The target is an ArdA family antirestriction protein from Enterobacteriaceae.

Target sequence: MHTVTTPAVYVGTYHKYNCGSLAGQWLDVTDFDDEAEFYAACRALHADEAEPELMFQDNEGFPSDMASECHINWAFVEAFKSAEENHQAVVGGLYRRLRF

Starting nanobody, numbered sequentially along the chain: QVQLVESGGGSVQAGGSLRLSCAASGNTSDISVMGWFRQGPGKEREGVASIFRRSGNTYYTDSVKGRFTISQDNAKNTIYLQMNSLKPEDTAMYFCAGKLKRYGYRDVNDEADYWGRGTQVTVSS

Structure prediction before any mutation:
Amino acid sequence: MHTVTTPAVYVGTYHKYNCGSLAGQWLDVTDFDDEAEFYAACRALHADEAEPELMFQDNEGFPSDMASECHINWAFVEAFKSAEENHQAVVGGLYRRLRF
Amino acid sequence: QVQLVESGGGSVQAGGSLRLSCAASGNTSDISVMGWFRQGPGKEREGVASIFRRSGNTYYTDSVKGRFTISQDNAKNTIYLQMNSLKPEDTAMYFCAGKLKRYGYRDVNDEADYWGRGTQVTVSS
């Protein structure tokens, strides 16, 4: 009975970390069309910094070698999105019948 | 509806050690990160250490690296701060804080969602 955990990261900055701040936010990486859009959203979260040095302070839904403090394996994200689209198409039809 | 209760504060000589505890109770399932803040006399409150509940990843402010260790026992919904090699400048009220898991915000919020009442740590020279 385990649902697949969607890939997500807690986006902070090294500057805020070094100041002892908890400032940051979770982003669902599958909400973004591509890696550039994801990094743009990360920088927008920390718009108070002119050139934020991003720090991914936690993650979920990634295999252990697919995300780190400073890097996201985007090939994994794209593979997940492709599998999710196929799953949603199948589950969407079945899910409606099971919900009601 | 989460309550955070600190314990373990007290007075100690410089170079000594203390261990703080923070027990979380209530609906703790959506707390994704917990941490310790401190406020010294005449100073602004500052972050000390944090720990991510799922991964166990830890982060420390520079002034305490190598001296303080944050840890957790998720079965007890408790985090700890082991404070070694204490200095007079570590004298402060220490607060436990917890932050809810939220997605999709454009701006970050430095404010934790839950705060303990604090426990006093006093380090004499």

All structures and binding outcomes here are predictions from computer-modelled interfaces, not measurements.

The first candidate makes the nanobody replacements S32T, N57A and R102Y, and predicted binding is about the same. T32 in CDR1 keeps the hydrogen bond to target W26 but not serine's packing, while Y102 in CDR3 loses the backbone hydrogen bond to that tryptophan. Position 57 in CDR2 only grazes target Q57 either way. The contacts do not explain why these losses cost so little, and the starting nanobody remains the parent sequence.

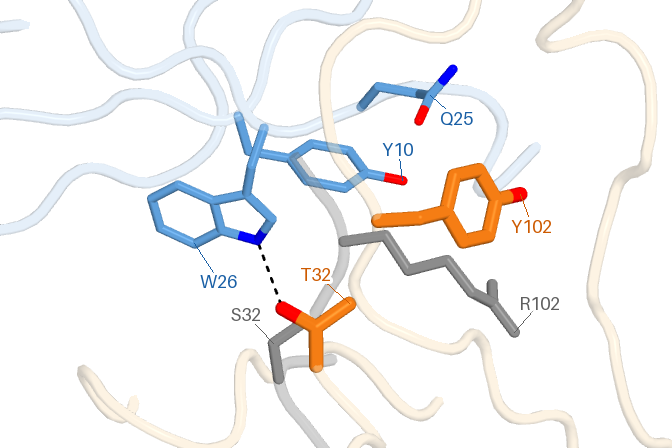
S32T and R102Y, with old side chains in gray, new ones in orange, and target Y10, Q25 and W26 in blue. Dashes in these pictures mark polar contacts in a single prediction; the text goes by what most predictions agree on, which may be fewer bonds.

With S50D, Y59F and D107G, predicted binding is much weaker. The candidate cannot be placed reliably, so only the old contacts offer clues. Binder Y59 lies against target Y17, M55 and Q57, whereas S50 and D107 make little contact. A carboxylate beside hydrophobic target L22 may be costly at position 50, but the lost hydroxyl or a looser CDR3 could also matter.

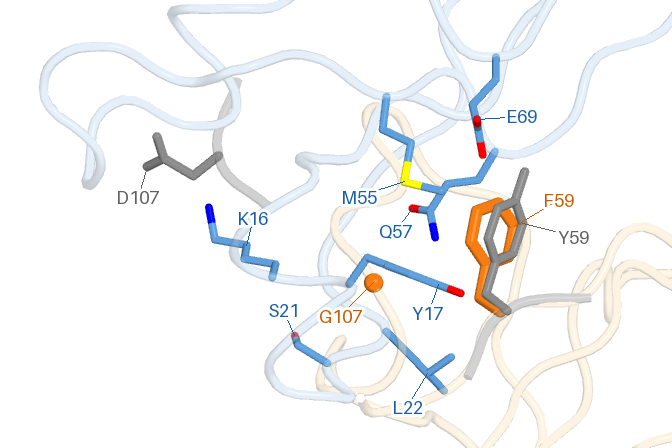
Y59F and D107G laid onto the parent's pose, with target Y17, M55 and Q57.

Combining S32D, Y105T and R106G makes predicted binding stronger. D32 preserves both the hydrogen bond and the packing with target W26, despite sitting near the like charge of target D58. The smaller residues at 105 and 106 still only brush the surface around target L45. No new contact clearly explains the gain, though trimming bulky side chains may help CDR3 settle. This candidate becomes the parent sequence.

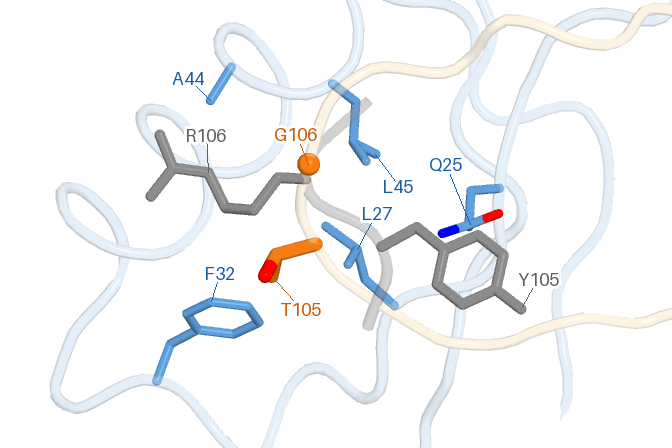
Y105T and R106G beside target Q25, L27, F32, A44 and L45.

Next come D32R, R102D, T105I and G106N, and predicted binding is far weaker. No dependable complex emerges. In the parent, D32 and the backbone of R102 both hydrogen-bond to target W26, so reversing both charges plausibly disturbs that region, although the other two replacements cannot be cleared.

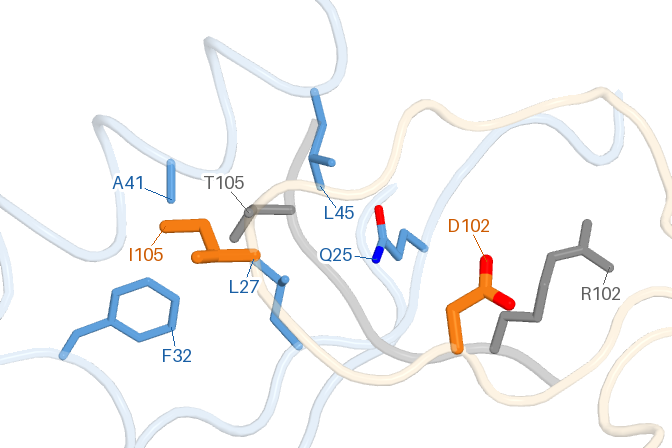
T105I and R102D, with target Q25, L27, F32 and L45.

For S55A, N57R, K101A and G104N, predicted binding is much weaker. The parent's S55 and N57 both hydrogen-bond to target D58, and N57 also bonds to the target's Q57 backbone. All these bonds disappear, as do K101's salt bridge to target E60 and its packing against W26. Binder N104 retains glycine's backbone bonds, so the lost polar contacts are the likelier cause, even with binder R54 gaining a bridge to E60.

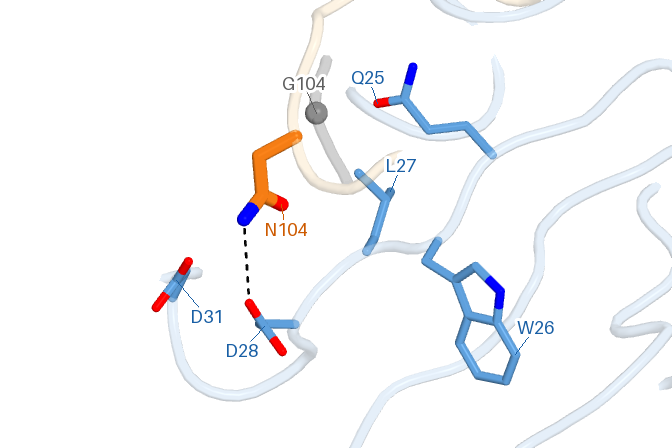
G104N beside target Q25, W26, L27 and D28.

The candidate carrying K101R, G106W, V108M and A112M has weaker predicted binding. Binder V108 nestles among target A23, G24, L45 and H46 and forms a backbone hydrogen bond with L45; methionine gives all of this up. The backbone bond from binder G104 to target W26 also goes. Since R101 keeps lysine's contacts, W106 stays peripheral and M112 adds packing against target L22, a poor fit at 108 is the leading suspect.

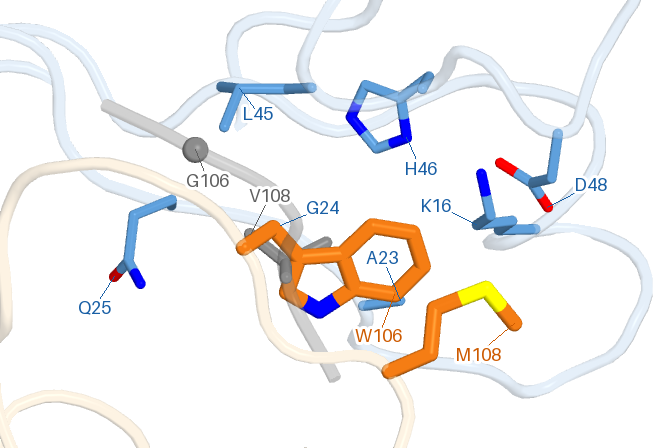
V108M and G106W near target A23, G24, L45 and D48, with the old binder laid onto the new pose.

Introducing leucines through F52L, Y59L and V108L leaves predicted binding far weaker, with no trustworthy arrangement of the chains. The parent's F52 covers target Y10, Q57 and D58, next to the patch under binder Y59. Leucine is hydrophobic but probably cannot reproduce those flat aromatic faces, and it may be too long for valine's niche.

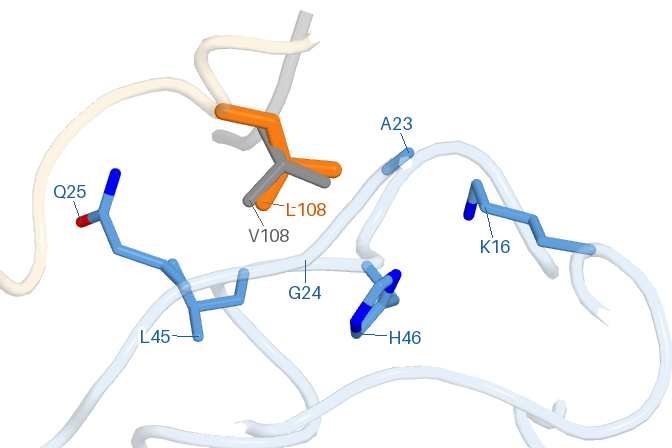
V108L among target A23, G24, L45 and H46.

Predicted binding with S55E, K101R and T105D is much weaker, and the binding geometry is unresolved. S55E puts a carboxylate where serine hydrogen-bonds to target D58, which suggests repulsion. R101 keeps its contacts in an earlier candidate and seems less suspect, while D105 brings further negative charge toward an acidic target.

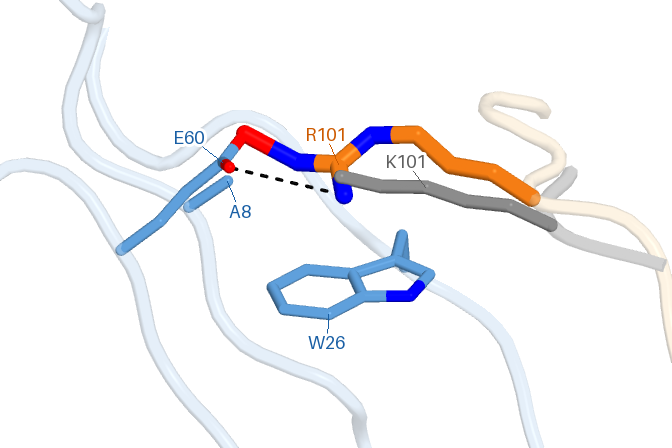
K101R beside target A8, W26 and E60.

Together, F52L, N57E, K101I and R102Q make predicted binding far weaker. The new contacts cannot be read with confidence, but the chemistry looks unfavorable. The binder loses its ring against target Y10, gains an acid beside target D58, and has no charge left at 101 to pair with target E60.

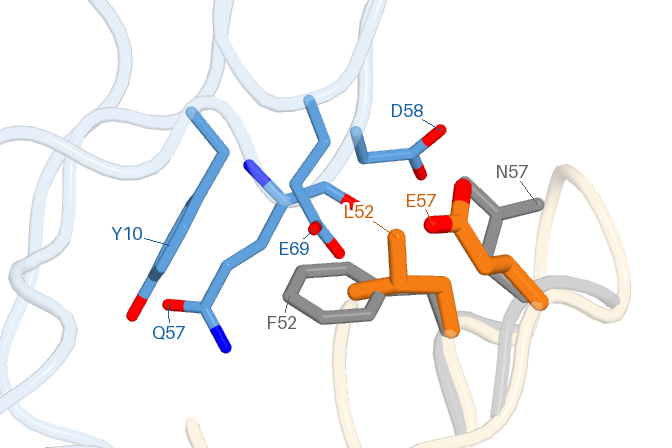
F52L and N57E laid onto the parent's pose, near target Y10, Q57 and D58.

With V33L, Y103F and G104S, predicted binding is stronger. V33 scarcely reaches target L22, whereas the longer leucine rests against both L22 and Y10. F103 gives up tyrosine's hydrogen bond to target E60 but spreads its contact from W26 to A8, L27 and D28, and binder R54 gains a salt bridge to E60. S104 leans on target Q25, although glycine's backbone bonds are absent from this model. Better hydrophobic packing is a reasonable explanation, and all three replacements enter the parent sequence.

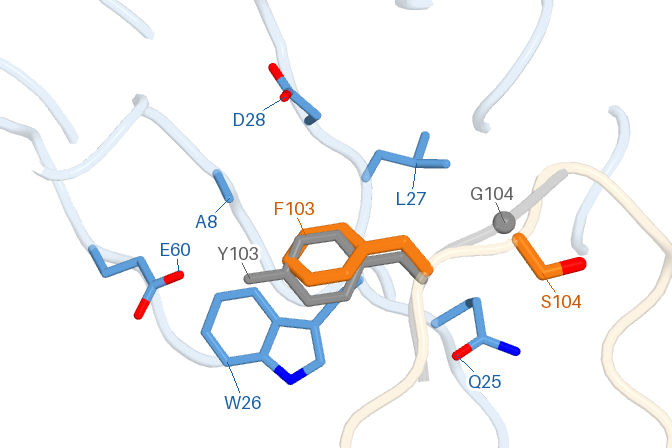
Y103F and G104S against target A8, Q25, W26, L27, D28 and E60.

The combination S29D, G106K, D107P and N109E gives stronger predicted binding. Positions 29 and 109 have no persistent target contact before or after, and 106 and 107 still only skim the helix around target L45. Elsewhere, the backbone of binder Y60 gains a hydrogen bond to target Y17, while binder R54 loses a salt bridge to target D58. Proline may stiffen CDR3 usefully, but the contacts do not settle the cause. All four are carried forward.

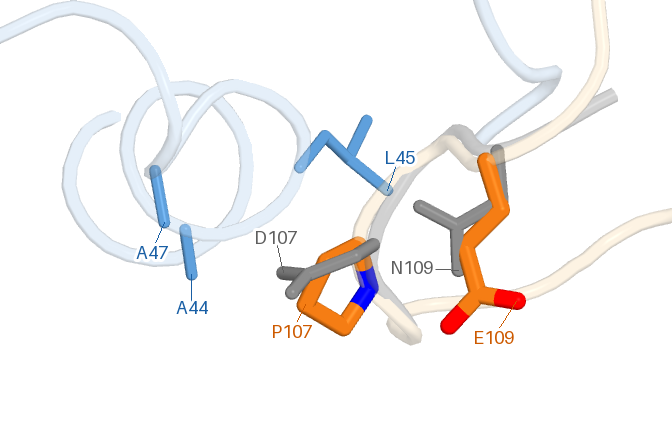
D107P and N109E, with target A44, L45 and A47.

On this parent, F52Y, S104G and V108Y make predicted binding much weaker. Y52 keeps its packing and adds a hydrogen bond to target Q57. G104 loses serine's contact with target Q25 but retains the backbone bond to W26, which the current parent also shows. Y108 forfeits valine's packing and its backbone bond to target L45, which, as with methionine, suggests a site too tight for a large side chain.

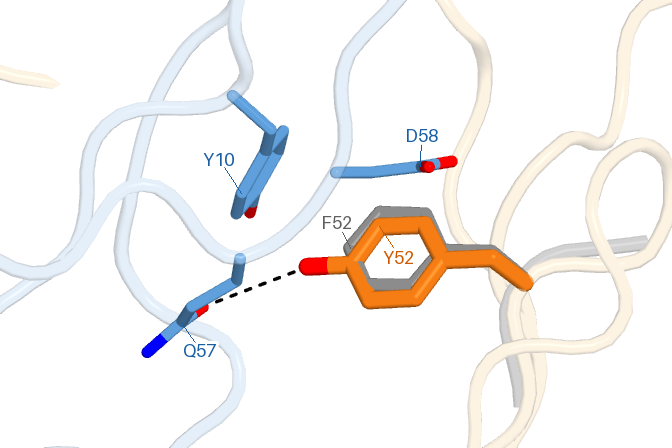
F52Y beside target Y10, Q57 and D58.

For R54L, N57T and A97R, predicted binding is far weaker, and the nanobody finds no convincing placement. Leucine cannot replace R54's salt bridge to target E60, and threonine may not reach asparagine's partners, target Q57 and D58. A97R may also crowd a bulky charge toward target L22.

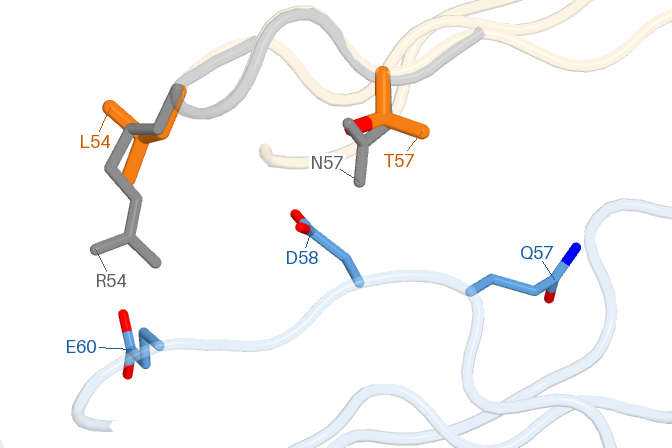
N57T and R54L laid onto the parent's pose, near target Q57, D58 and E60.

A candidate with R54V, N57D, Y59K and F103M shows much weaker predicted binding. Its orientation is uncertain, but it removes the arginine that pairs with target E60, sets an acid beside target D58, and strips away the rings lying against target Y17 and W26. Any of these could contribute.

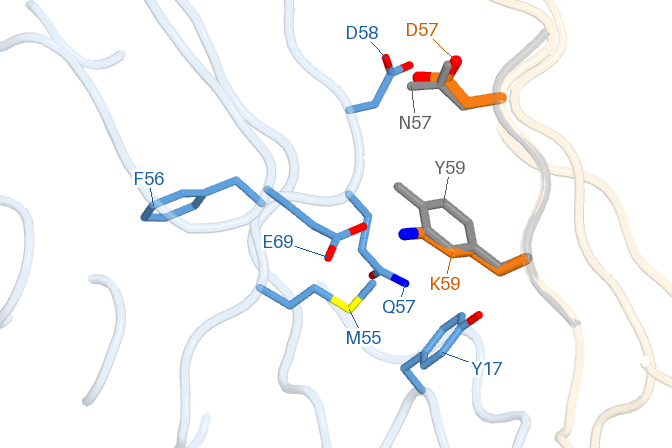
Y59K and N57D laid onto the parent's pose, near target Y17, M55, Q57 and D58.

After D32Y, F52H, K99A and P107I, predicted binding is far weaker, with no reliable model of the complex. The parent's K99 hydrogen-bonds to target Y10 and the backbone of L22 and G24, which alanine cannot do. That loss may be compounded by a more polar ring at 52 and added bulk at 32, beside target W26.

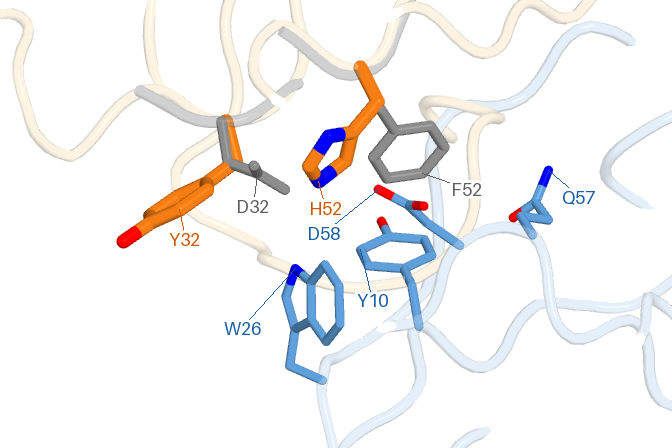
F52H and D32Y laid onto the parent's pose, near target Y10, W26, Q57 and D58.

With S55A, Y59H and F103V, predicted binding is much weaker. A55 loses the hydrogen bond to target D58. H59 contacts target Y17 and G20 and bonds to the Y17 backbone, but lets go of M55 and Q57, while V103 no longer reaches target A8. The smaller side chains apparently cannot span the same surfaces, and the parent sequence stands.

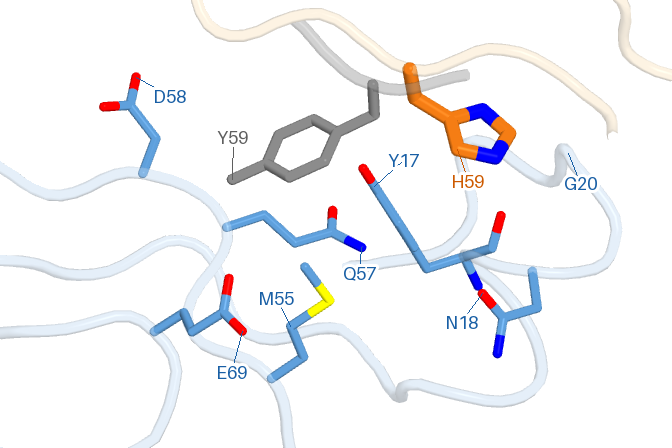
Y59H among target Y17, G20, M55 and Q57.

The best design overall carries S29D, S32D, V33L, Y103F, G104S, Y105T, R106K, D107P and N109E relative to the start. Its predicted binding is much stronger than the starting nanobody's, and its interface is modelled with moderate confidence.

Final sequence: QVQLVESGGGSVQAGGSLRLSCAASGNTDDIDLMGWFRQGPGKEREGVASIFRRSGNTYYTDSVKGRFTISQDNAKNTIYLQMNSLKPEDTAMYFCAGKLKRFSTKPVEDEADYWGRGTQVTVSS

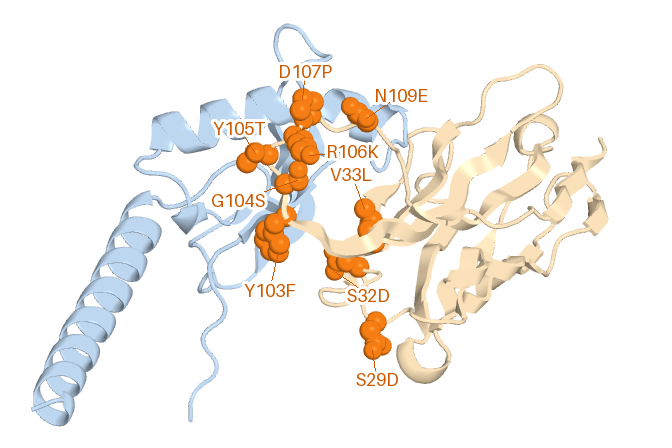
The whole final complex, with the target in pale blue, the binder in pale orange and side chains that differ from the start as orange spheres.

The predictions favor a binder that covers the target's exposed hydrophobic residues: F103 over target A8 and W26, L33 and F37 against target L22, F52 against target Y10, and Y59 across target Y17, M55 and Q57. They also favor compact V108 between target A23 and L45. Around this packing, the preferred binder offers neutral hydrogen-bond donors, S55 and N57, to target D58, and positive charges, R54 and K101, to target E60. Binder K99 bonds to target Y10 and nearby backbone, while D32 and the S104 backbone hold target W26.

The modelled outcomes argue against enlarging binder position 108, shrinking the rings at 52, 59 and 103, putting acids at 55 or 57, or removing the basic side chains at 54, 99 and 101. There appears to be more freedom at the peripheral positions 29, 105 to 107 and 109. Because every candidate combines several replacements, each of these single-position preferences remains an inference.